Biochemist: We have a nanobody designed against elongation factor 1-beta from a Euryarchaeota archaeon.

The target sequence is MGTVSVIYRVLPQDVETNIETIMEEIKKAVPSDVTLRGMQVKDVAFGLKEVLVAVLMKDEGGKADEVEKKLSTISGVGSVDVLDITLV

The starting nanobody is EVQLQASGGGLVQAGGSLRLSCAASRSISSIIAVGWYRQAPGKQRELVASIFRGGKINYPDSVKGRFAISRDNAENTVYLQMNSLKPEDTAVYYCNTLSMSAQEFWGQGTQVTVSS

Predicted starting complex, target first:
Amino acid sequence: MGTVSVIYRVLPQDVETNIETIMEEIKKAVPSDVTLRGMQVKDVAFGLKEVLVAVLMKDEGGKADEVEKKLSTISGVGSVDVLDITLV
Amino acid sequence: EVQLQASGGGLVQAGGSLRLSCAASRSISSIIAVGWYRQAPGKQRELVASIFRGGKINYPDSVKGRFAISRDNAENTVYLQMNSLKPEDTAVYYCNTLSMSAQEFWGQGTQVTVSS
Repeated sequence: MGTVSVIYRVLPQDVETNIETIMEEIKKAVPSDVTLRGMQVKDVAFGLKEVLVAVLMKDEGGKADEVEKKLSTISGVGSVDVLDITLV
Repeated sequence: EVQLQASGGGLVQAGGSLRLSCAASRSISSIIAVGWYRQAPGKQRELVASIFRGGKINYPDSVKGRFAISRDNAENTVYLQMNSLKPEDTAVYYCNTLSMSAQEFWGQGTQVTVSS
């Protein structure tokens, strides 16, 4: 069983959502068997920012979806997308 | 993909009013945000009004109290009511959307010219 690198894009609901709070909640939401490699904040539009979240996990069916769902439940998150999945 | 058509620009005297319309090819109730930017010659594009999916509306101080953004989800249209227009409001006005996947879609600009 291999290891995969996954990049998620986390987009807040609006500009009032504190991006630093979302980043702290992401750290808490990442399961203990998933390694959080880092987060990068980028400007989008309308004053809204997004967080790119890089993680490492085992290449197990459904694991990337499980993490995506956990991130989507964070208060103030408007959407979550998987941008990349790469075997490492 | 969202296609946007902006209209309603024109020439108006200072103190006058204009209403801009931005018709969307798809429902605007499911996008993150929609709004209006403007750009005057030699200036950077600036936000003048936005509506987020949850209904939150934002204006910069330069237009607050004079401009009002609204939307009609049944017609997939966003409006910008511009009152008490000043020569400084002269610009090309663009409508813009931000999709749930963080993609921007821009309409054609509509020229607003405010004469003194």

How does it sit?

Structural biologist: It has no reliable placement on the target. Every structure and outcome here is computed, with designs judged at the modelled interface rather than measured. Numbering runs sequentially along each chain, not by an antibody scheme, and all substitutions are in the nanobody.

Biochemist: What is the expected outcome of E104M, in CDR3?

Structural biologist: E104 has no dependable contacts yet. Binding is probably diminished. The variant is still unplaced, so contacts offer no explanation, and we keep the starting design.

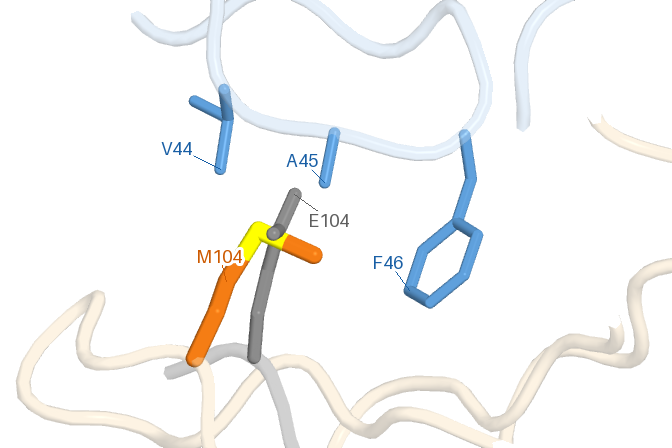
E104M near target V44, A45 and F46, with the old side chain gray, the new one orange and target residues blue. In every panel, a dashed line is a polar contact in that particular model; the text goes by what most predictions agree on, which may be fewer bonds.

Biochemist: What happens if we go with S101R, also in CDR3?

Structural biologist: S101 has no assignable partner either. Predicted binding improves, making this the current lead. R101 forms a salt bridge with target D81 and a backbone hydrogen bond to target R9. Its long, positive side chain probably helps anchor the loop.

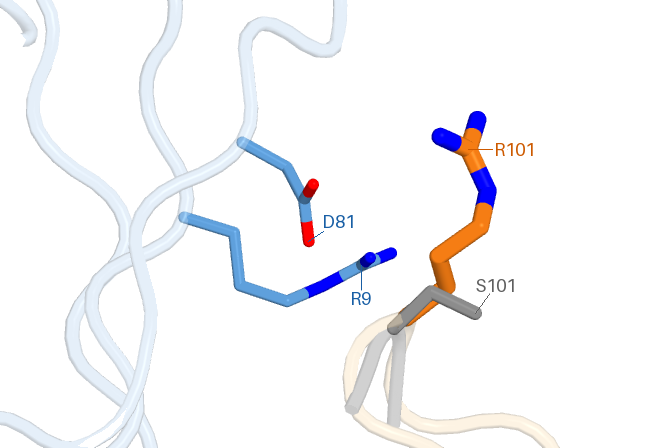
S101R with target R9 and D81.

Biochemist: What would you anticipate from S99K?

Structural biologist: S99, in CDR3, grazes target L11. I'd expect a large decline. The complex loses its defined arrangement, perhaps because lysine is too big for this spot.

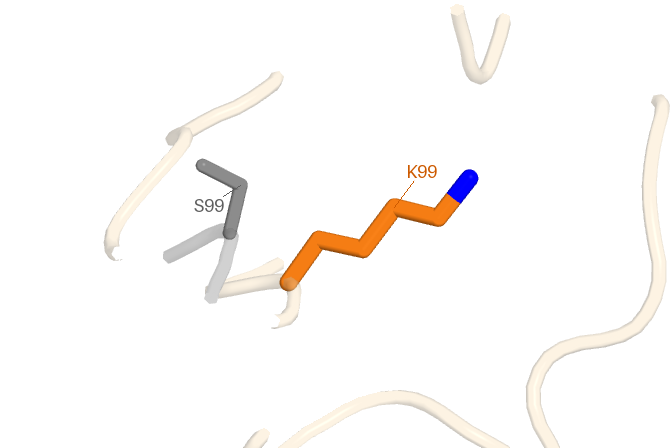
S99K, with no target residue close enough to draw.

Biochemist: Is A102P stronger or weaker than the current lead?

Structural biologist: A102, in CDR3, rests against target R9. The variant is predicted to be much weaker, with no settled placement. Proline restricts the backbone and lacks an amide hydrogen, which may disturb the neighbouring R101 anchor.

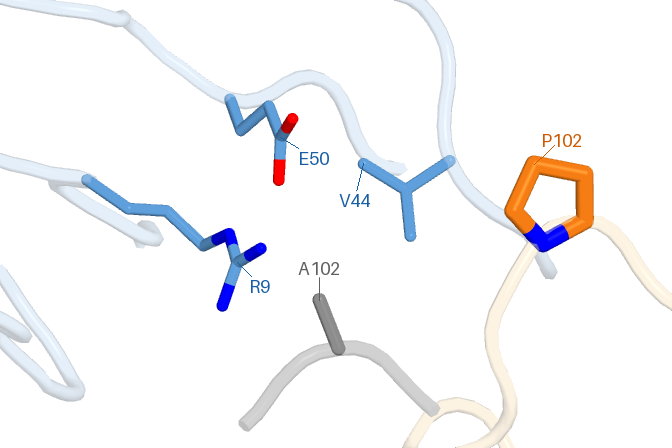
A102P overlaid on the earlier design's pose, with target R9, V44 and E50.

Biochemist: What verdict would you give S99Y?

Structural biologist: Again we replace the serine that skims target L11. Unfavourable: predicted binding goes down, and the docking becomes uncertain. Tyrosine and lysine differ chemically but are both large, suggesting limited room.

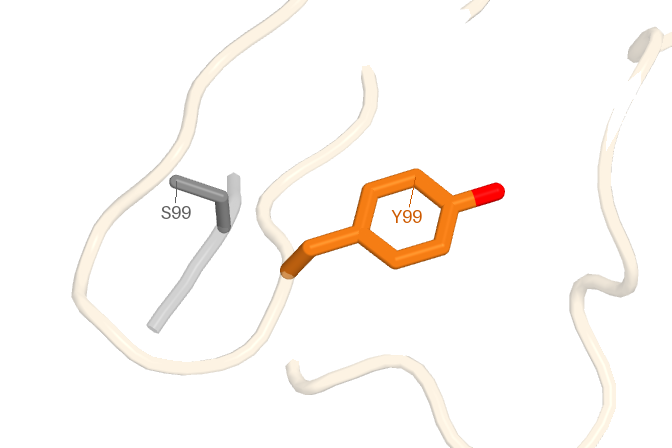
S99Y, with no target residue near enough to show.

Biochemist: Does N96D give the target a stronger partner?

Structural biologist: N96, at the base of CDR3, packs against target F46. No, the prediction is an equivalent one, so the current lead stays. Aspartate is similar in size and keeps that contact.

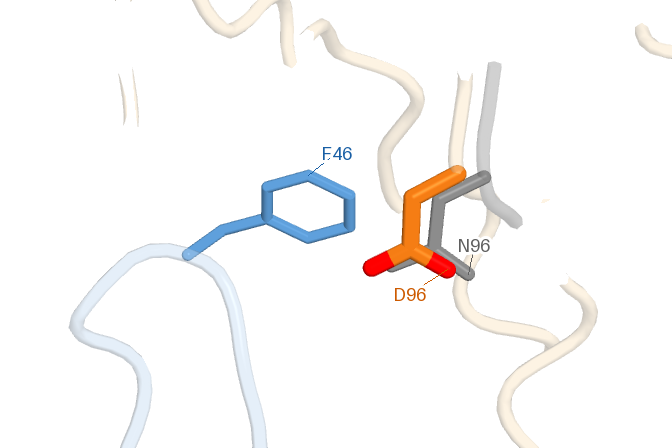
N96D with target F46.

Biochemist: And the expected outcome of N96S?

Structural biologist: From the same asparagine against target F46, binding is probably much improved, and this becomes the current lead. Serine only brushes F46, but nanobody F52 now packs on that ring and I32 on target G78. Since aspartate made little difference, I infer that a smaller side chain lets the surfaces settle together.

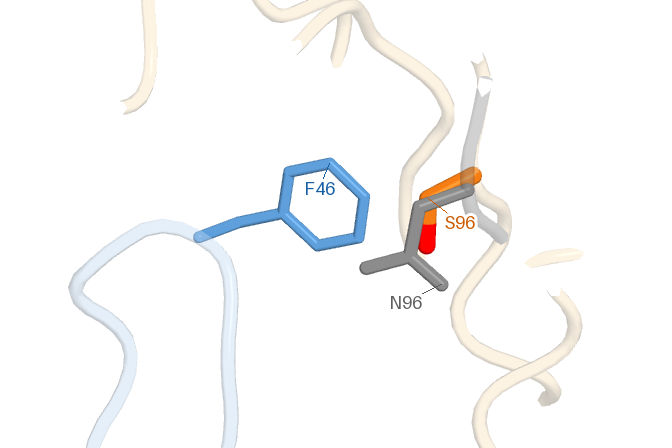
N96S with target F46.

Biochemist: What happens with N58D, in CDR2?

Structural biologist: N58 lightly touches target V15. Modelled binding improves, and we carry the substitution forward. Aspartate makes the same faint contact, so the contacts don't explain the gain.

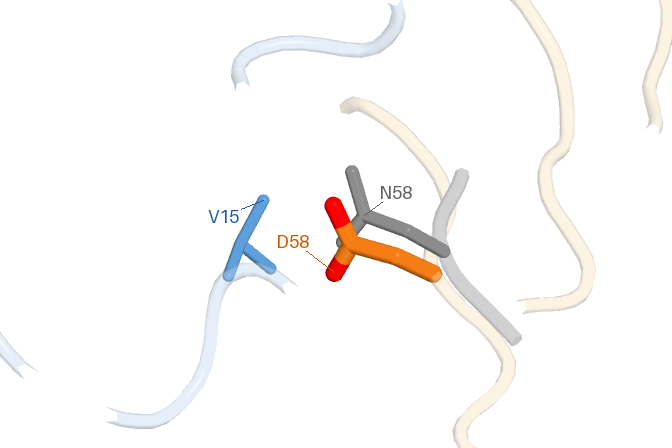
N58D with target V15.

Biochemist: If you tried A102P in this background, what would you anticipate?

Structural biologist: A102 still lies against target R9. A steep predicted decline, with the placement again unresolved. The intervening gains apparently cannot offset proline's constraint on the loop.

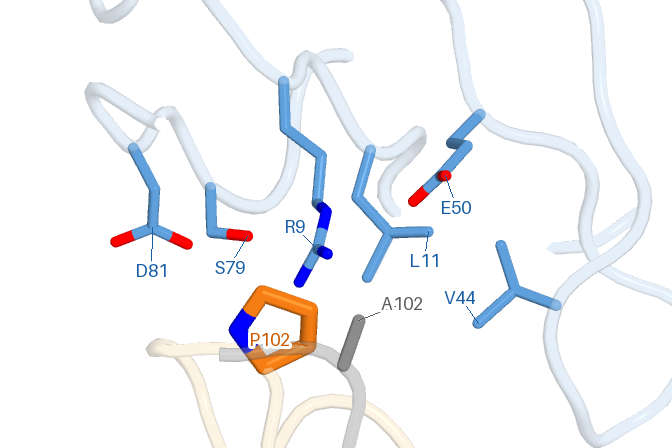
A102P with target R9, L11, V44, E50, S79 and D81.

Biochemist: Is G35Y stronger or weaker?

Structural biologist: G35, in CDR1, just reaches target F46. Far weaker, by prediction, and no clear binding arrangement remains. Tyrosine plausibly fills space that F46 needs.

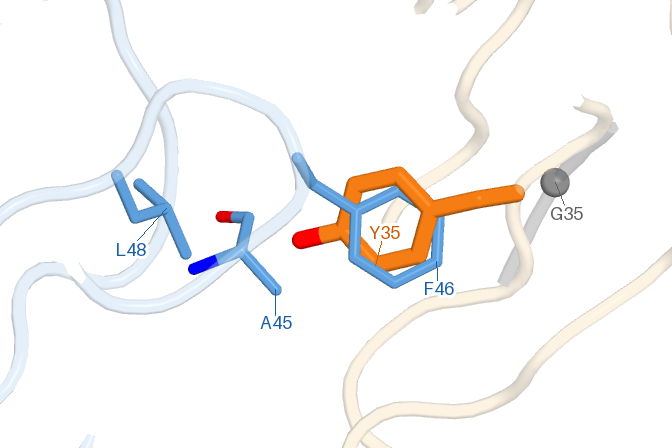
G35Y overlaid on the earlier design's pose, with target A45, F46 and L48.

Biochemist: Your verdict on D58L?

Structural biologist: D58 has only its glancing contact with target V15. Very unfavourable: computed binding drops sharply. Leucine grazes target V15, F46 and G47, and nanobody S50 gains packing on F46, but nanobody L98 loses target A45. A hydrophobic group here may shift the fit in a way the polar asparagine and aspartate don't.

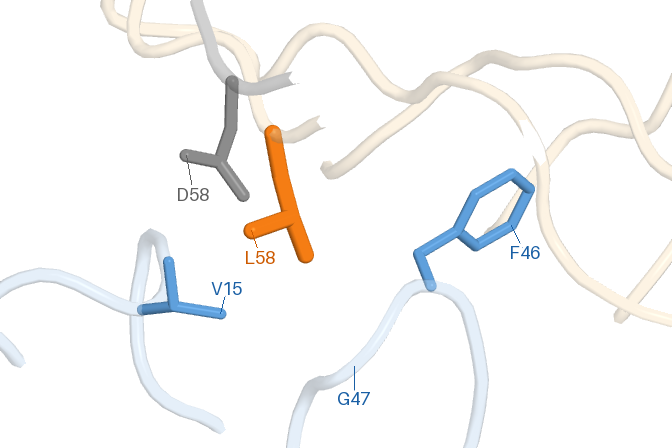
D58L with target V15, F46 and G47.

Biochemist: Could you check whether T97P makes a stronger partner?

Structural biologist: T97, in CDR3, makes marginal contact with target F46. No, a far weaker one is predicted, without a trustworthy pose. Proline probably distorts the backbone leading into the loop.

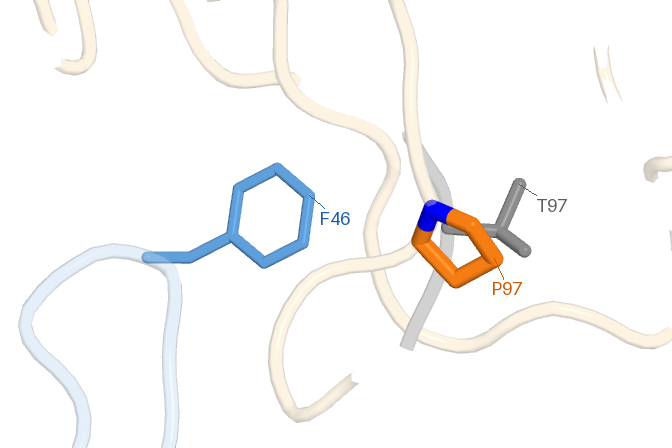
T97P overlaid on the earlier design's pose, with target F46.

Biochemist: What do you expect from K56L, in CDR2?

Structural biologist: K56 lies against target D14 and E16. Probably improved binding, and this is now the current lead. Leucine packs on the same pair. Lysine showed no salt bridge to either acid, so it may have offered mainly a carbon surface, which leucine supplies with less flexibility.

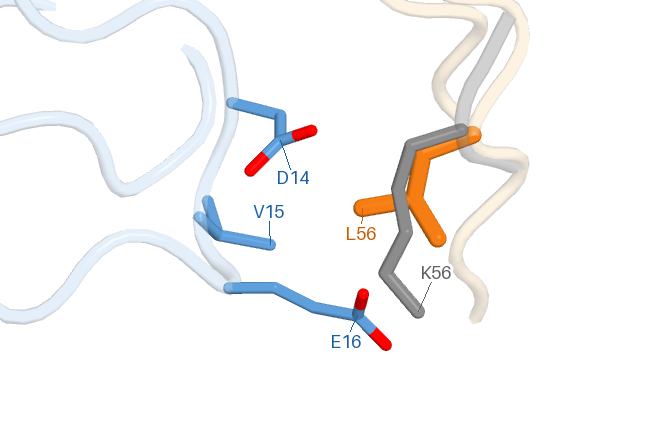
K56L with target D14, V15 and E16.

Biochemist: What happens if we go with F52L?

Structural biologist: F52, in CDR2, nestles against target D14, V15, F46 and L48. Predicted binding gets much weaker, and the nanobody no longer docks convincingly. Leucine likely can't replace the ring's broad, flat surface.

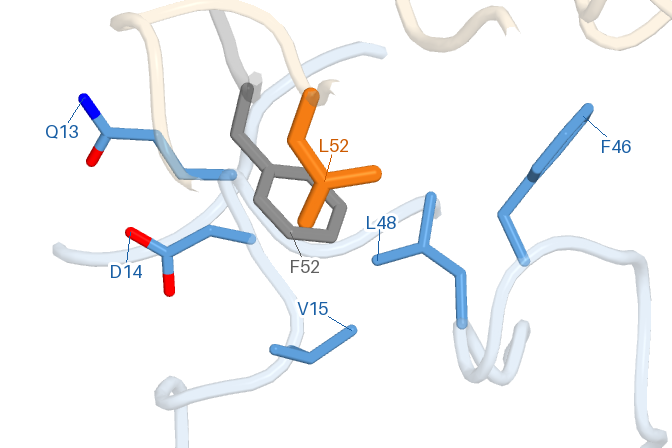
F52L with target Q13, D14, V15, F46 and L48.

Biochemist: What would you anticipate for I57L?

Structural biologist: I57, in CDR2, has no consistent target contact. I'd expect essentially no change, so we keep isoleucine. Leucine has no steady partner either, although nanobody D58 now packs on target V15. A conservative swap off the contact surface seems to matter little.

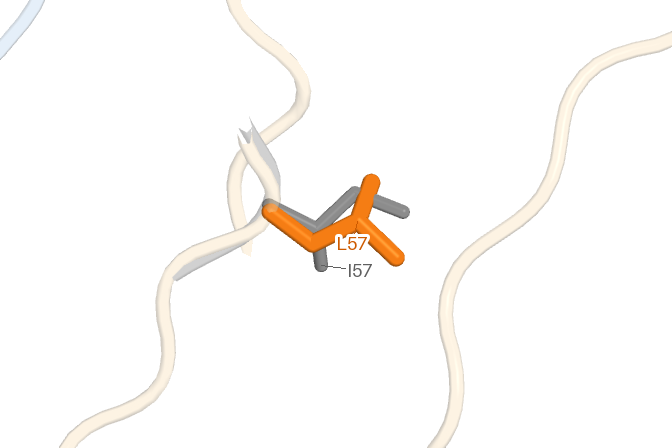
I57L, with no target residue close enough to draw.

Biochemist: Is L98M stronger or weaker than the current lead?

Structural biologist: L98, in CDR3, sits against target V44, A45 and F46. Weaker, in the prediction. Methionine keeps those contacts and adds target L11, while nanobody D58 packs on target V15. The extra contacts don't account for a decline; perhaps branched leucine fits more snugly than flexible methionine.

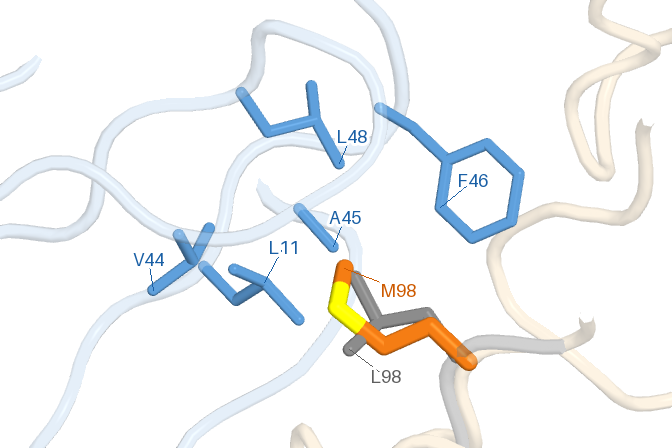
L98M with target L11, V44, A45, F46 and L48.

Biochemist: What verdict for V34I, in CDR1?

Structural biologist: V34 brushes target F46. Neutral: predicted binding is flat, and valine stays. Isoleucine touches F46 just as lightly, so its extra carbon apparently adds little.

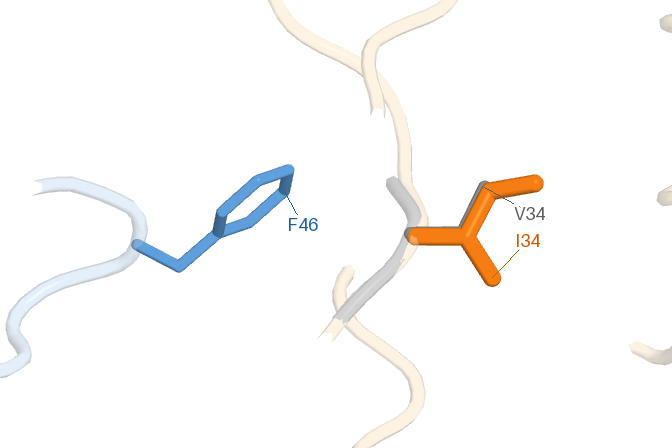
V34I with target F46.

Biochemist: Does I32Y give the target a stronger partner?

Structural biologist: I32, in CDR1, packs against target L11 and G78. No, a much weaker one is predicted. Tyrosine hydrogen-bonds to the backbone of target L11 and P12 and packs on L11, Q13, L48 and G78. However, nanobody L98 loses target A45, and M100 loses its backbone hydrogen bond to target S79. The larger ring seems to win local contacts by displacing CDR3.

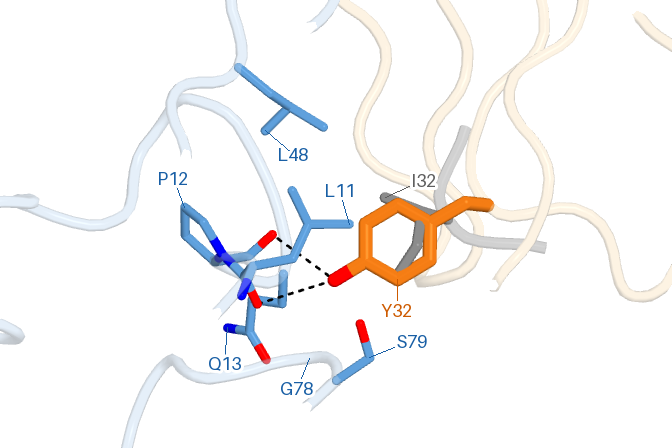
I32Y with target L11, P12, Q13, L48, G78 and S79.

Biochemist: What is the expected outcome of F52W?

Structural biologist: F52 still meets target D14, V15, F46 and L48. Probably greatly diminished binding. Tryptophan keeps those partners and nanobody A102 gains target L11, but nanobody I32 loses target G78. With leucine also faring poorly, this site appears matched to phenylalanine's size and shape.

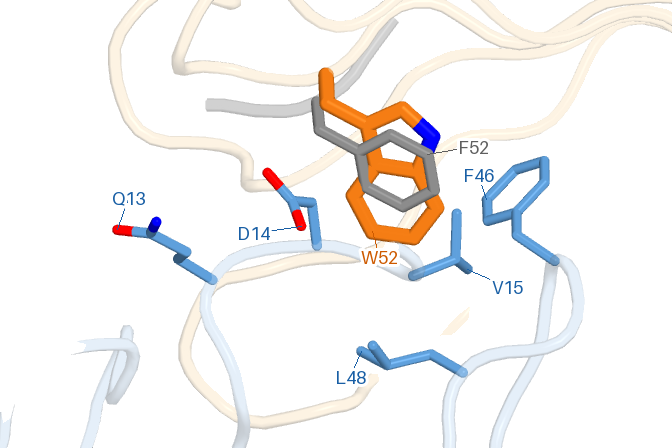
F52W with target Q13, D14, V15, F46 and L48.

Biochemist: Which design comes out best overall?

Structural biologist: The one carrying S101R, N96S, N58D and K56L. Its interface is confidently modelled, and its predicted binding is far better than at the start.

Its sequence is EVQLQASGGGLVQAGGSLRLSCAASRSISSIIAVGWYRQAPGKQRELVASIFRGGLIDYPDSVKGRFAISRDNAENTVYLQMNSLKPEDTAVYYCSTLSMRAQEFWGQGTQVTVSS

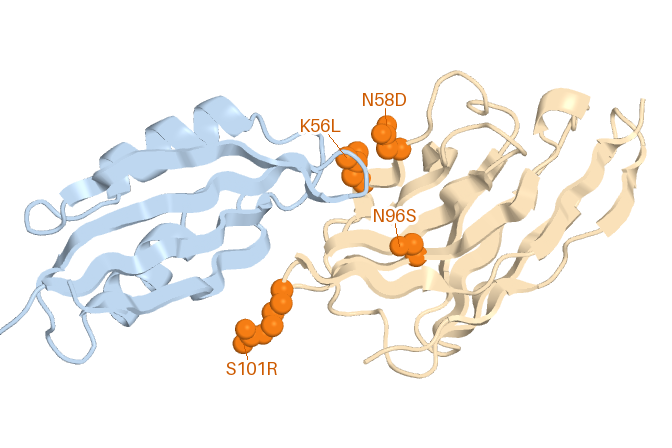
The final complex, with the target pale blue, the nanobody pale orange and side chains that differ from the start as orange spheres.

Biochemist: So what does this target want from a binder?

Structural biologist: The predictions favour a close-fitting, largely hydrophobic cradle for the target's loop residue F46. Nanobody A33, F52 and L98 surround it along with framework L47 and Y37, and Y37 also hydrogen-bonds to its backbone. Phenylalanine is preferred at 52 and leucine at 98, while a small serine at 96 and glycine at 35 seem to leave the necessary room.

Along the target's strands, they favour arginine at 101 to pair with target D81, and a CDR3 backbone able to hydrogen-bond from M100 to target S79 and from R101 to target R9. Nanobody I32 covers target L11 and G78, while A102 and E104 rest on target R9 and A45, respectively. In CDR2, leucine at 56 suits target D14 and E16, and aspartate is preferred at 58.

The substitutions to avoid are proline at 97 or 102, large side chains at 35 or 99, tyrosine at 32, leucine at 58, and leucine or tryptophan at 52. At no step should added contacts alone be read as progress, since here they can come at the expense of the CDR3 fit.